# Mutating a nanobody against an archaeal Holliday junction resolvase

The target is a Holliday junction resolvase from an uncultured archaeon.

Target sequence: MNKIDIQRKRNDIRRLFKHSSGIHVNCIRINTGNTEEHERAKFDLCWRLQKLGHHFITEAEFEKGGRADLVNLDLGKCYEIVKSEGKKSIQLKQTKYPLPIEVFEI

Starting nanobody, numbered sequentially rather than by an antibody scheme: QVQLVESGGGLVQAGGSLRLSCAASGFTGRILEMWWYRQAPGKEREWVAAIYDDDSKTWYADSVKGRFTISRDNAKNTVYLQMNSLKPEDTAVYYCNVLIKNSDGITKFYWGQGTQVTVSA

Co-folded model of the target and the binder:
Amino acid sequence: MNKIDIQRKRNDIRRLFKHSSGIHVNCIRINTGNTEEHERAKFDLCWRLQKLGHHFITEAEFEKGGRADLVNLDLGKCYEIVKSEGKKSIQLKQTKYPLPIEVFEI
Amino acid sequence: QVQLVESGGGLVQAGGSLRLSCAASGFTGRILEMWWYRQAPGKEREWVAAIYDDDSKTWYADSVKGRFTISRDNAKNTVYLQMNSLKPEDTAVYYCNVLIKNSDGITKFYWGQGTQVTVSA
């Protein structure tokens, strides 16, 4: 896939998000409502994506509702970081999100 | 209980080759990502290479491109690092780091204990 096709795919995925989220590509935004452990894990995931040359959005709010901890714009998937989250909450998010969810346990 | 065992390290002269292995066991899911890191004495741990569950996608640090090759054998749950044209600056403890998706759909990173690579001038 050439550079133009890669950027088109990224932009198509970005269009799923509200402008207030979609403009913060490759920006690690902290959510003070989360624990330090959660936010450090989010940072680690972002830094790994940076090593791979993947683009990402954090605290990404979908146009149609819902918020993801991290979205990989190259792979078109969401990452959700959990410590004590129940299976029902994750299942509900998956039914509402237009992208697949990878659940990371810390 | 997930276990990662690195092997294949040792002492080699500059210009030589080594093949590192990292075998994963103790889980019921599958490996999504495999990473190699290394840490030389007195230095921070640094990334070396990565491979996703799609074997056609690999990534390398600039310092090892063209010399190192990462690969995986899904049937054996094993990742390899073929290291050619070794230099003294490649001397380090090499760690594998794997992302495992368990049968319940939850993913987590696991670290190996490391294997020593020493490259003499």
């Amino acid at each position: 896939m050439n550079k133009i096709d890669i950027q088109r795919k990224r932009n198509d995925i970005r269009r799923l998000f509200k402008h207030s989220s979609g403009i913060h590509v490759n920006c690690i935004r902290i959510n003070t409502g989360n624990t330090e452990e959660h936010e450090r894990a989010k940072f680690d995931l972002c830094w790994r994506l940076q090593k791979l040359g993947h683009h990402f959005i954090t605290e990404a709010e979908f146009e149609k509702g819902g918020r993801a901890d991290l979205v990989n714009l190259d792979l078109g998937k969401c990452y959700e970081i959990v410590k004590s989250e129940g299976k029902k909450s994750i299942q509900l998010k998956q039914t509402k999100y237009p992208l697949p969810i990878e659940v990371f346990e810390i | 209980q997930v276990q990662l065992v690195e092997s294949g390290g040792g002492l080699v002269q500059a210009g030589g080759s080594l093949r590192l292995s990292c075998a994963a066991s103790g889980f019921t899911g599958r490996i999504l990502e495999m990473w190699w890191y290394r840490q030389a004495p007195g230095k921070e741990r640094e990334w070396v290479a990565a491979i996703y569950d799609d074997d056609s996608k690999t990534w390398y640090a600039d310092s090892v491109k063209g010399r190192f090759t990462i690969s995986r054998d899904n049937a054996k749950n094993t990742v390899y690092l073929q290291m050619n044209s070794l230099k003294p600056e490649d001397t380090a403890v090499y760690y594998c780091n794997v992302l495992i998706k368990n049968s319940d759909g939850i993913t987590k990173f696991y670290w190996g204990q490391g294997t020593q690579v020493t490259v003499s001038a």

All structures and mutation effects here come from computational predictions, not from measurements.

## 1. Y52L + N97L

In the starting nanobody, our first template, CDR2 residue Y52 rests against target L52, H54 and L75, while N97 in CDR3 hydrogen-bonds to target R48. Changing both to leucine is predicted to be very harmful.

No reliable binding mode emerges. Leucine cannot reproduce the hydrogen bond to R48, which may matter, but the paired change hides each mutation's share.

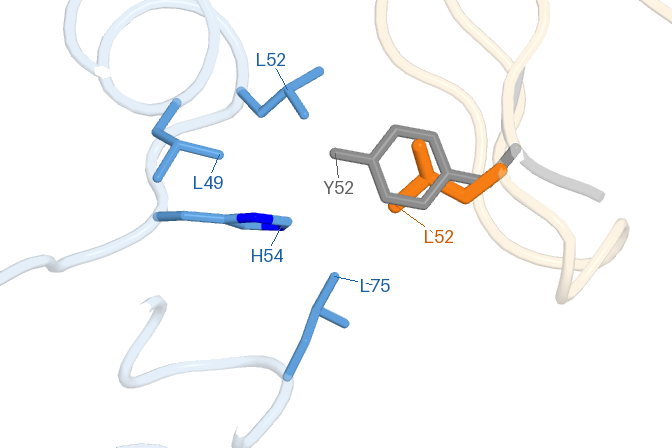
Binder Y52L beside target L49, L52, H54 and L75, with the old side chain gray, the new one orange and target residues blue. Only one of the repeated predictions is pictured each time, with dashes for its possible hydrogen bonds; the description keeps to bonds found in a majority of the models.

## 2. K57F + N97G

Binder K57 in CDR2 only grazes target L75, and N97 bonds to target R48. The predicted effect is strongly negative.

The candidate cannot be placed with confidence. Glycine removes the amide and makes the base of CDR3 more flexible, a plausible cost, though the new phenylalanine could also contribute.

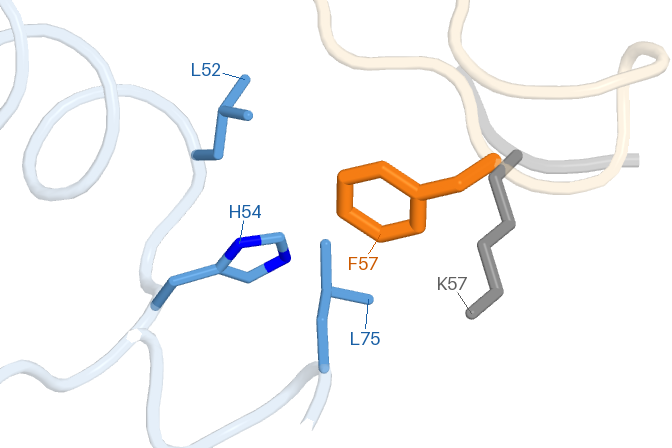
K57F, superimposed on the template's pose, with target L52, H54 and L75.

## 3. W35N + I106N

The binder's W35 in CDR1 lies against target R48 and L52, and I106 in CDR3 against target V103 and E105. This pair is predicted to be severely damaging.

The modelled complex is too uncertain to read. Small, polar asparagines probably cannot cover the surface that these hydrophobic side chains bury.

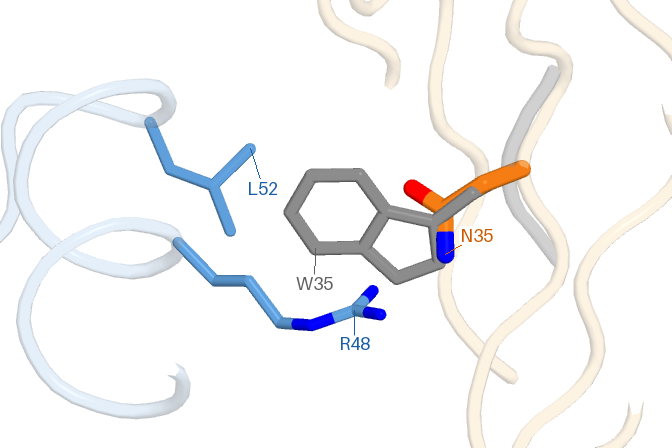
W35N, overlaid on the template's pose, with target R48 and L52.

## 4. W35Y + F109Q

Both binder rings contact target R48, with W35 also reaching target L52 and F109, in CDR3, reaching target F104. Replacing them is predicted to be very harmful.

Again there is no dependable pose. Aromatic faces suit arginine's flat charged group, so shrinking one ring and removing the other may leave R48 poorly supported.

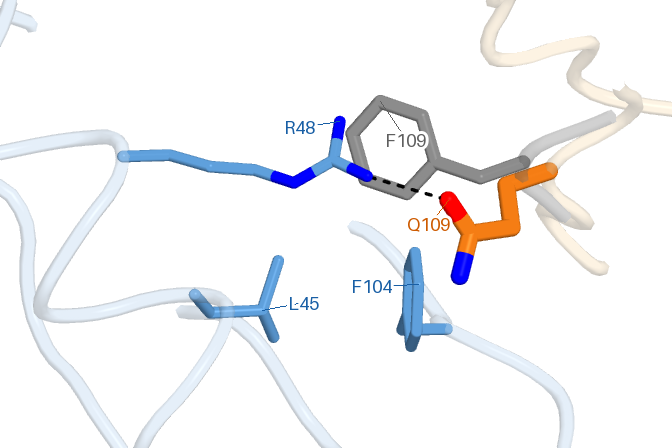
F109Q near target L45, R48 and F104.

## 5. W59H + F109T

Binder W59 in CDR2 leans on target L52 and hydrogen-bonds to its backbone, while F109 covers target R48 and F104. The predicted effect is large and negative.

Histidine still touches target L52 but bonds to the backbone of target K51 instead. Threonine keeps F104 and loses R48. Elsewhere, binder T107 trades a bond to the target's V103 backbone for one to E102. Reduced aromatic coverage is a likely cost.

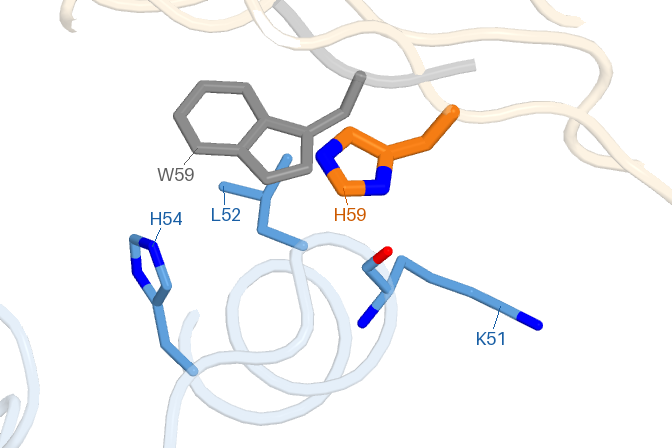
W59H with target K51, L52 and H54.

## 6. W35A + K101R

Binder W35 sits on target R48 and L52, and K101 in CDR3 forms a salt bridge with target E102. Together these mutations are predicted to be highly damaging, so the starting sequence remains the template.

No trustworthy arrangement results. Since arginine preserves the charge while alanine deletes a whole ring system, W35A is the likelier cause, though it is not isolated.

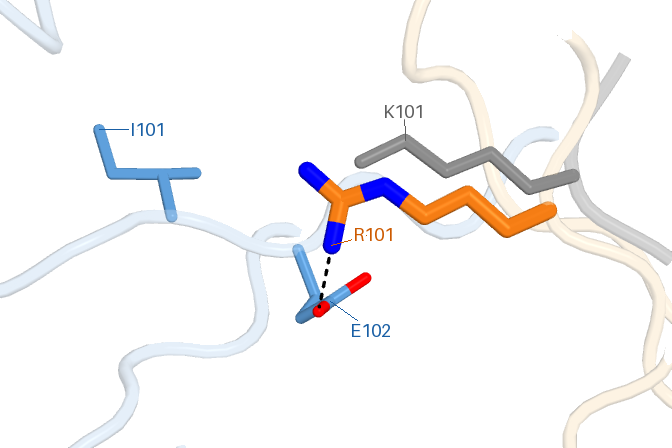
K101R beside target I101 and E102.

## 7. Y52N + T58S

Binder Y52 touches target L52, H54 and L75, whereas T58, also in CDR2, has no consistent partner. The pair is predicted to be helpful and becomes the template.

Neither new residue holds a lasting target contact, so the contacts do not explain the gain. It does suggest that the tyrosine is dispensable despite lying at the interface.

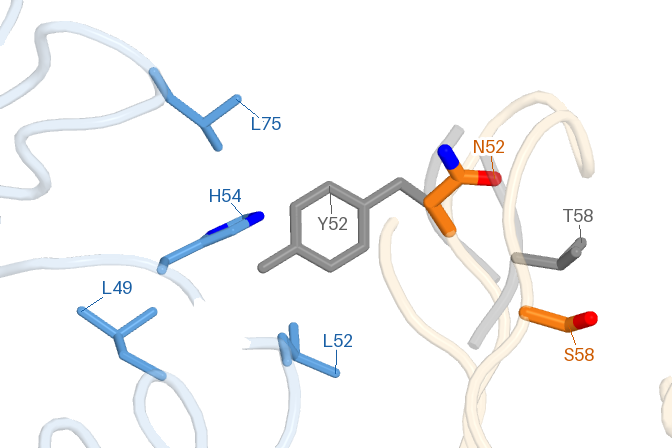
Y52N + T58S with target L49, L52, H54 and L75.

## 8. N52L + D104E

Binder N52 has no stable hold on the target, and D104 in CDR3 just brushes target K87. The predicted effect is positive, and both mutations carry forward.

The binder's new L52 meets the target's own L52, while E104 forms a salt bridge with K87. Glutamate's extra methylene probably supplies the reach that aspartate lacks. Either contact could account for the gain. Leucine's acceptance here also points to N97L as the problem in candidate 1.

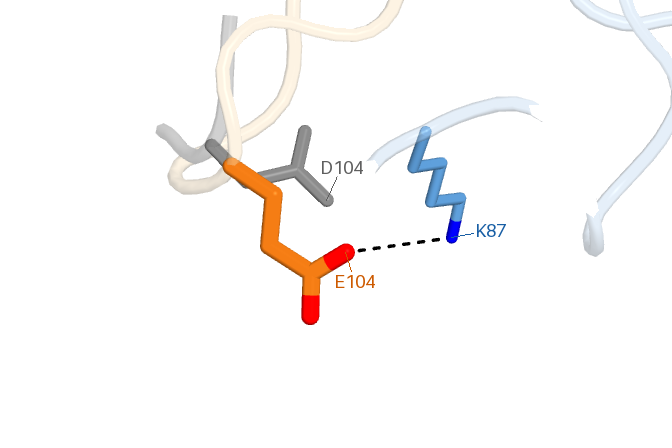
D104E beside target K87.

## 9. N97M + T107V

Binder N97 bonds to target R48. T107 in CDR3 touches target E102, pairs backbone to backbone with target V103 and E105, and further hydrogen-bonds to the V103 backbone. Mutating both is predicted to be very harmful.

Methionine lies against R48 without the hydrogen bond. Valine retains the backbone pairing and touches target F104, but loses E102 and the additional V103 bond. Nonpolar contact seems a poor substitute for polar bonding at one or both sites.

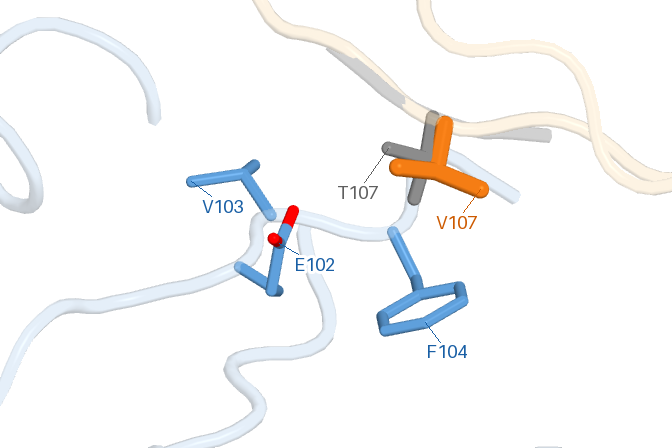
T107V with target E102, V103 and F104.

## 10. I106E + F109L

Binder I106 rests on target V103 and E105, and F109 on target R48 and F104. This candidate's predicted effect is sharply negative.

Its placement is uncertain, leaving only chemical inference. Glutamate would put a negative charge near E105, and leucine would offer R48 and F104 no aromatic face.

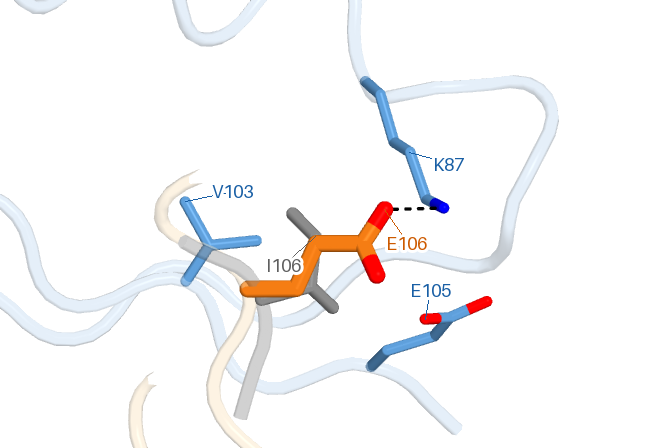
I106E near target K87, V103 and E105.

## 11. L32T + T107N

Binder L32 in CDR1 scarcely reaches target E102, while T107 touches that residue and pairs with the target strand at V103 and E105. The combination is predicted to be advantageous and becomes the template.

T32 makes no persistent contact. N107 preserves the strand bonds, including the additional one to V103, hydrogen-bonds to E102 and touches target F104. Nearby, binder F109 gains target L45 as I106 loses E105. The neutral amide plausibly suits this acidic strand edge, although L32T may share the credit.

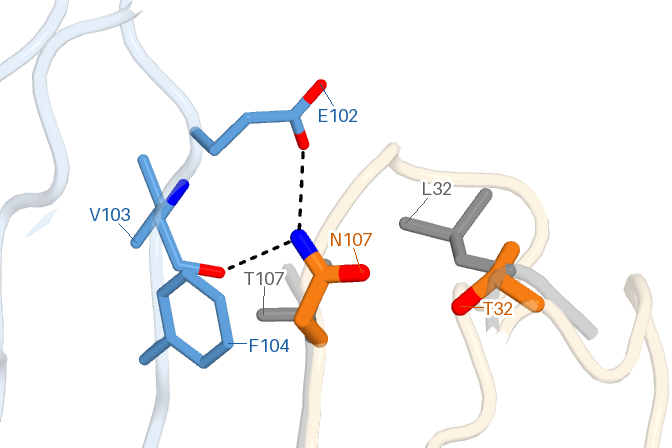
L32T + T107N with target E102, V103 and F104.

## 12. L99F + N107M

Binder L99 in CDR3 contacts target F104, as does N107, which also bonds to target E102, V103 and E105. These mutations are predicted to be harmful.

Phenylalanine spreads across target L45, R48 and F104, but binder F109 loses L45 and R48, suggesting that the rings compete for space. Methionine keeps the backbone pairing without asparagine's other hydrogen bonds. A new salt bridge from binder D54 to target K77 apparently does not compensate.

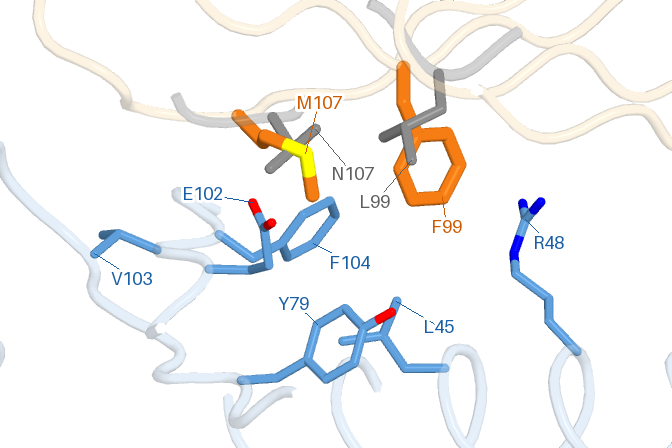
L99F + N107M among target L45, R48, Y79, E102, V103 and F104.

## 13. I106V + N107E

In this template, binder I106 lies against target K87 and V103, and N107 bonds to target E102 alongside its strand pairing. The predicted effect is negative.

Valine keeps both of isoleucine's partners and adds target E105. Glutamate maintains the backbone pairing but brings its charge close to E102, making repulsion a reasonable explanation. Binder F109 also loses target L45.

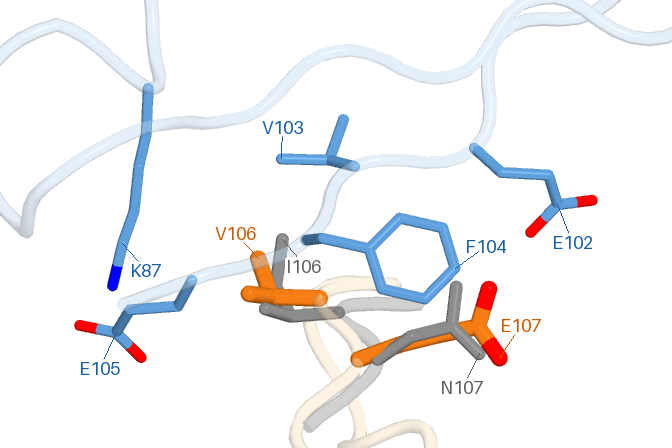
I106V + N107E with target K87, E102, V103, F104 and E105.

## 14. G105F + F109Q

Binder G105 in CDR3 skims target V103, while F109 nestles against target L45, R48 and F104. The exchange is predicted to be damaging.

Despite its bulk, F105 still hardly meets V103. Q109 hydrogen-bonds to target D44 and R48 but gives up the ring's packing. This partly hydrophobic patch seems to favor aromatic coverage over added polar bonds.

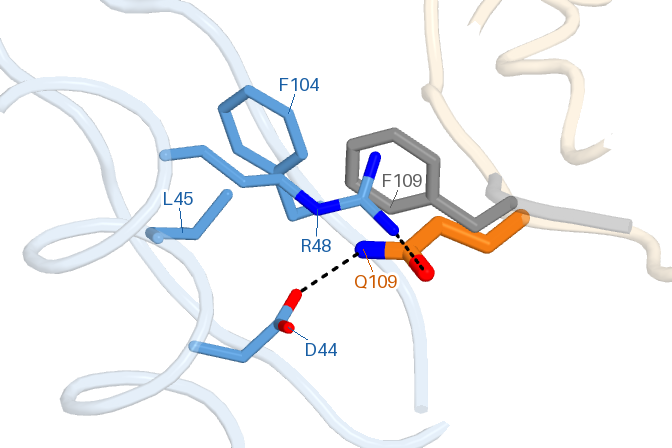
F109Q with target D44, L45, R48 and F104.

## 15. L99K + N107D

Binder L99 sits against target F104, and N107 hydrogen-bonds to target E102. Putting charges at both positions is predicted to be harmful.

K99 leaves F104 for a salt bridge with E102, while binder K101 loses its own, so one bridge merely replaces another. D107 stays paired with the strand but probably repels E102, as proposed for glutamate.

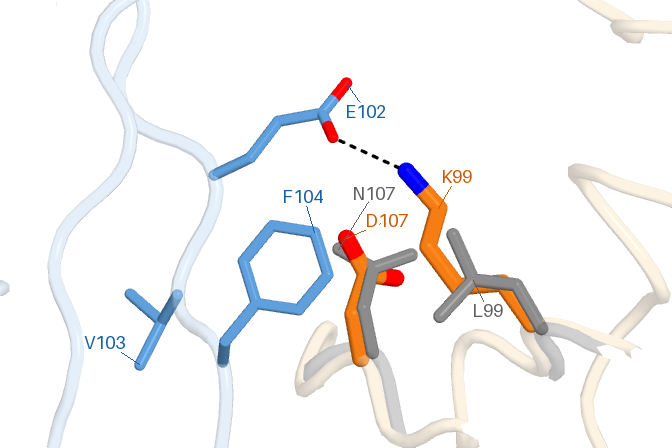
L99K + N107D beside target E102, V103 and F104.

## 16. N97R + E104K

Binder N97 bonds to target R48, and E104 both rests against and pairs charges with target K87. Here the predicted effect is strongly negative.

K104 loses regular target contact, as expected for a lysine facing another lysine. R97 bridges to target D44 and binder E33 to R48, but binder W35 loses target L52. The new salt bridges seem insufficient to repay the lost interactions.

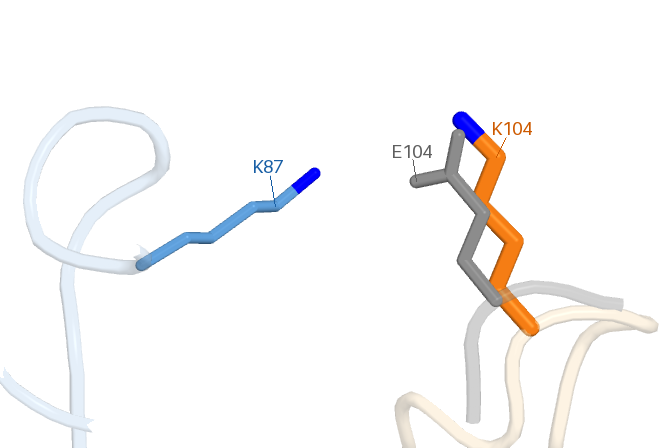
E104K beside target K87.

## 17. I106V + F109V

Binder I106 contacts target K87 and V103, and F109 spans target L45, R48 and F104. Shortening both to valine is predicted to be damaging.

V106 keeps V103 and exchanges K87 for target E105, while V109 retains only a glancing contact with R48. The vacated aromatic site is the more likely cost.

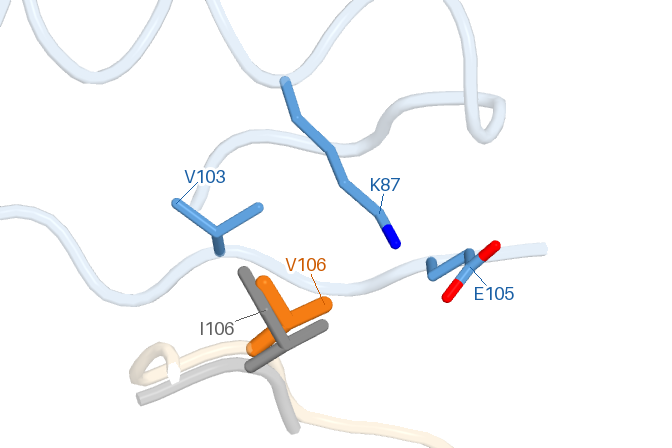
I106V with target K87, V103 and E105.

## 18. I106T + N107G

Binder I106 leans on target K87 and V103, while N107 engages the target strand from E102 to E105. This pair is predicted to be harmful, leaving the template unchanged.

Threonine keeps isoleucine's partners and adds E105. Glycine retains only the backbone pairing. Losing asparagine's side chain and loosening the loop may explain the result, although threonine's polarity could contribute.

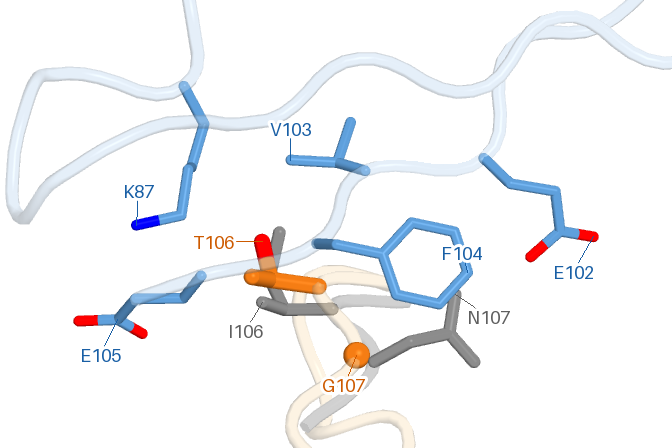
I106T + N107G with target K87, E102, V103, F104 and E105.

## What this target wants from a binder

The best design is candidate 11, predicted to be far better than the start. It carries L32T + Y52L + T58S + D104E + T107N.

Final sequence: QVQLVESGGGLVQAGGSLRLSCAASGFTGRITEMWWYRQAPGKEREWVAAILDDDSKSWYADSVKGRFTISRDNAKNTVYLQMNSLKPEDTAVYYCNVLIKNSEGINKFYWGQGTQVTVSA

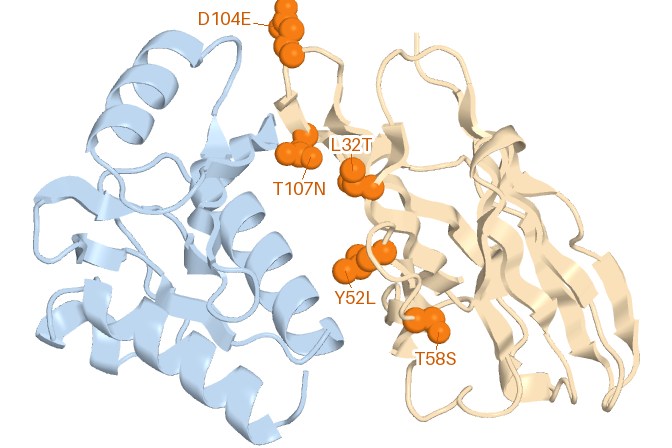
The final complex, with the target pale blue, the binder pale orange and side chains that differ from the start as orange spheres.

Against the target helix, the predictions favor broad hydrophobic side chains: binder W35 on target R48 and L52, framework W47 on target K51, and binder L52 and W59 on target L52. Binder F109 links target L45 and R48 to F104, with the smaller L99 alongside. Position 97 appears to want a compact amide that hydrogen-bonds to R48.

Along the target strand, they favor backbone pairing through binder position 107, where neutral asparagine also bonds to target E102, next to a hydrophobic I106. Complementary charges complete the interface, with binder K101 facing target E102 and binder E104 reaching target K87.

Because mutations come in pairs, these individual preferences remain inferences. Taken together, the predictions argue against shrinking binder W35, W59 or F109, replacing N97, placing an acid at 107 or a positive charge at 104, and adding contacts that displace existing ones.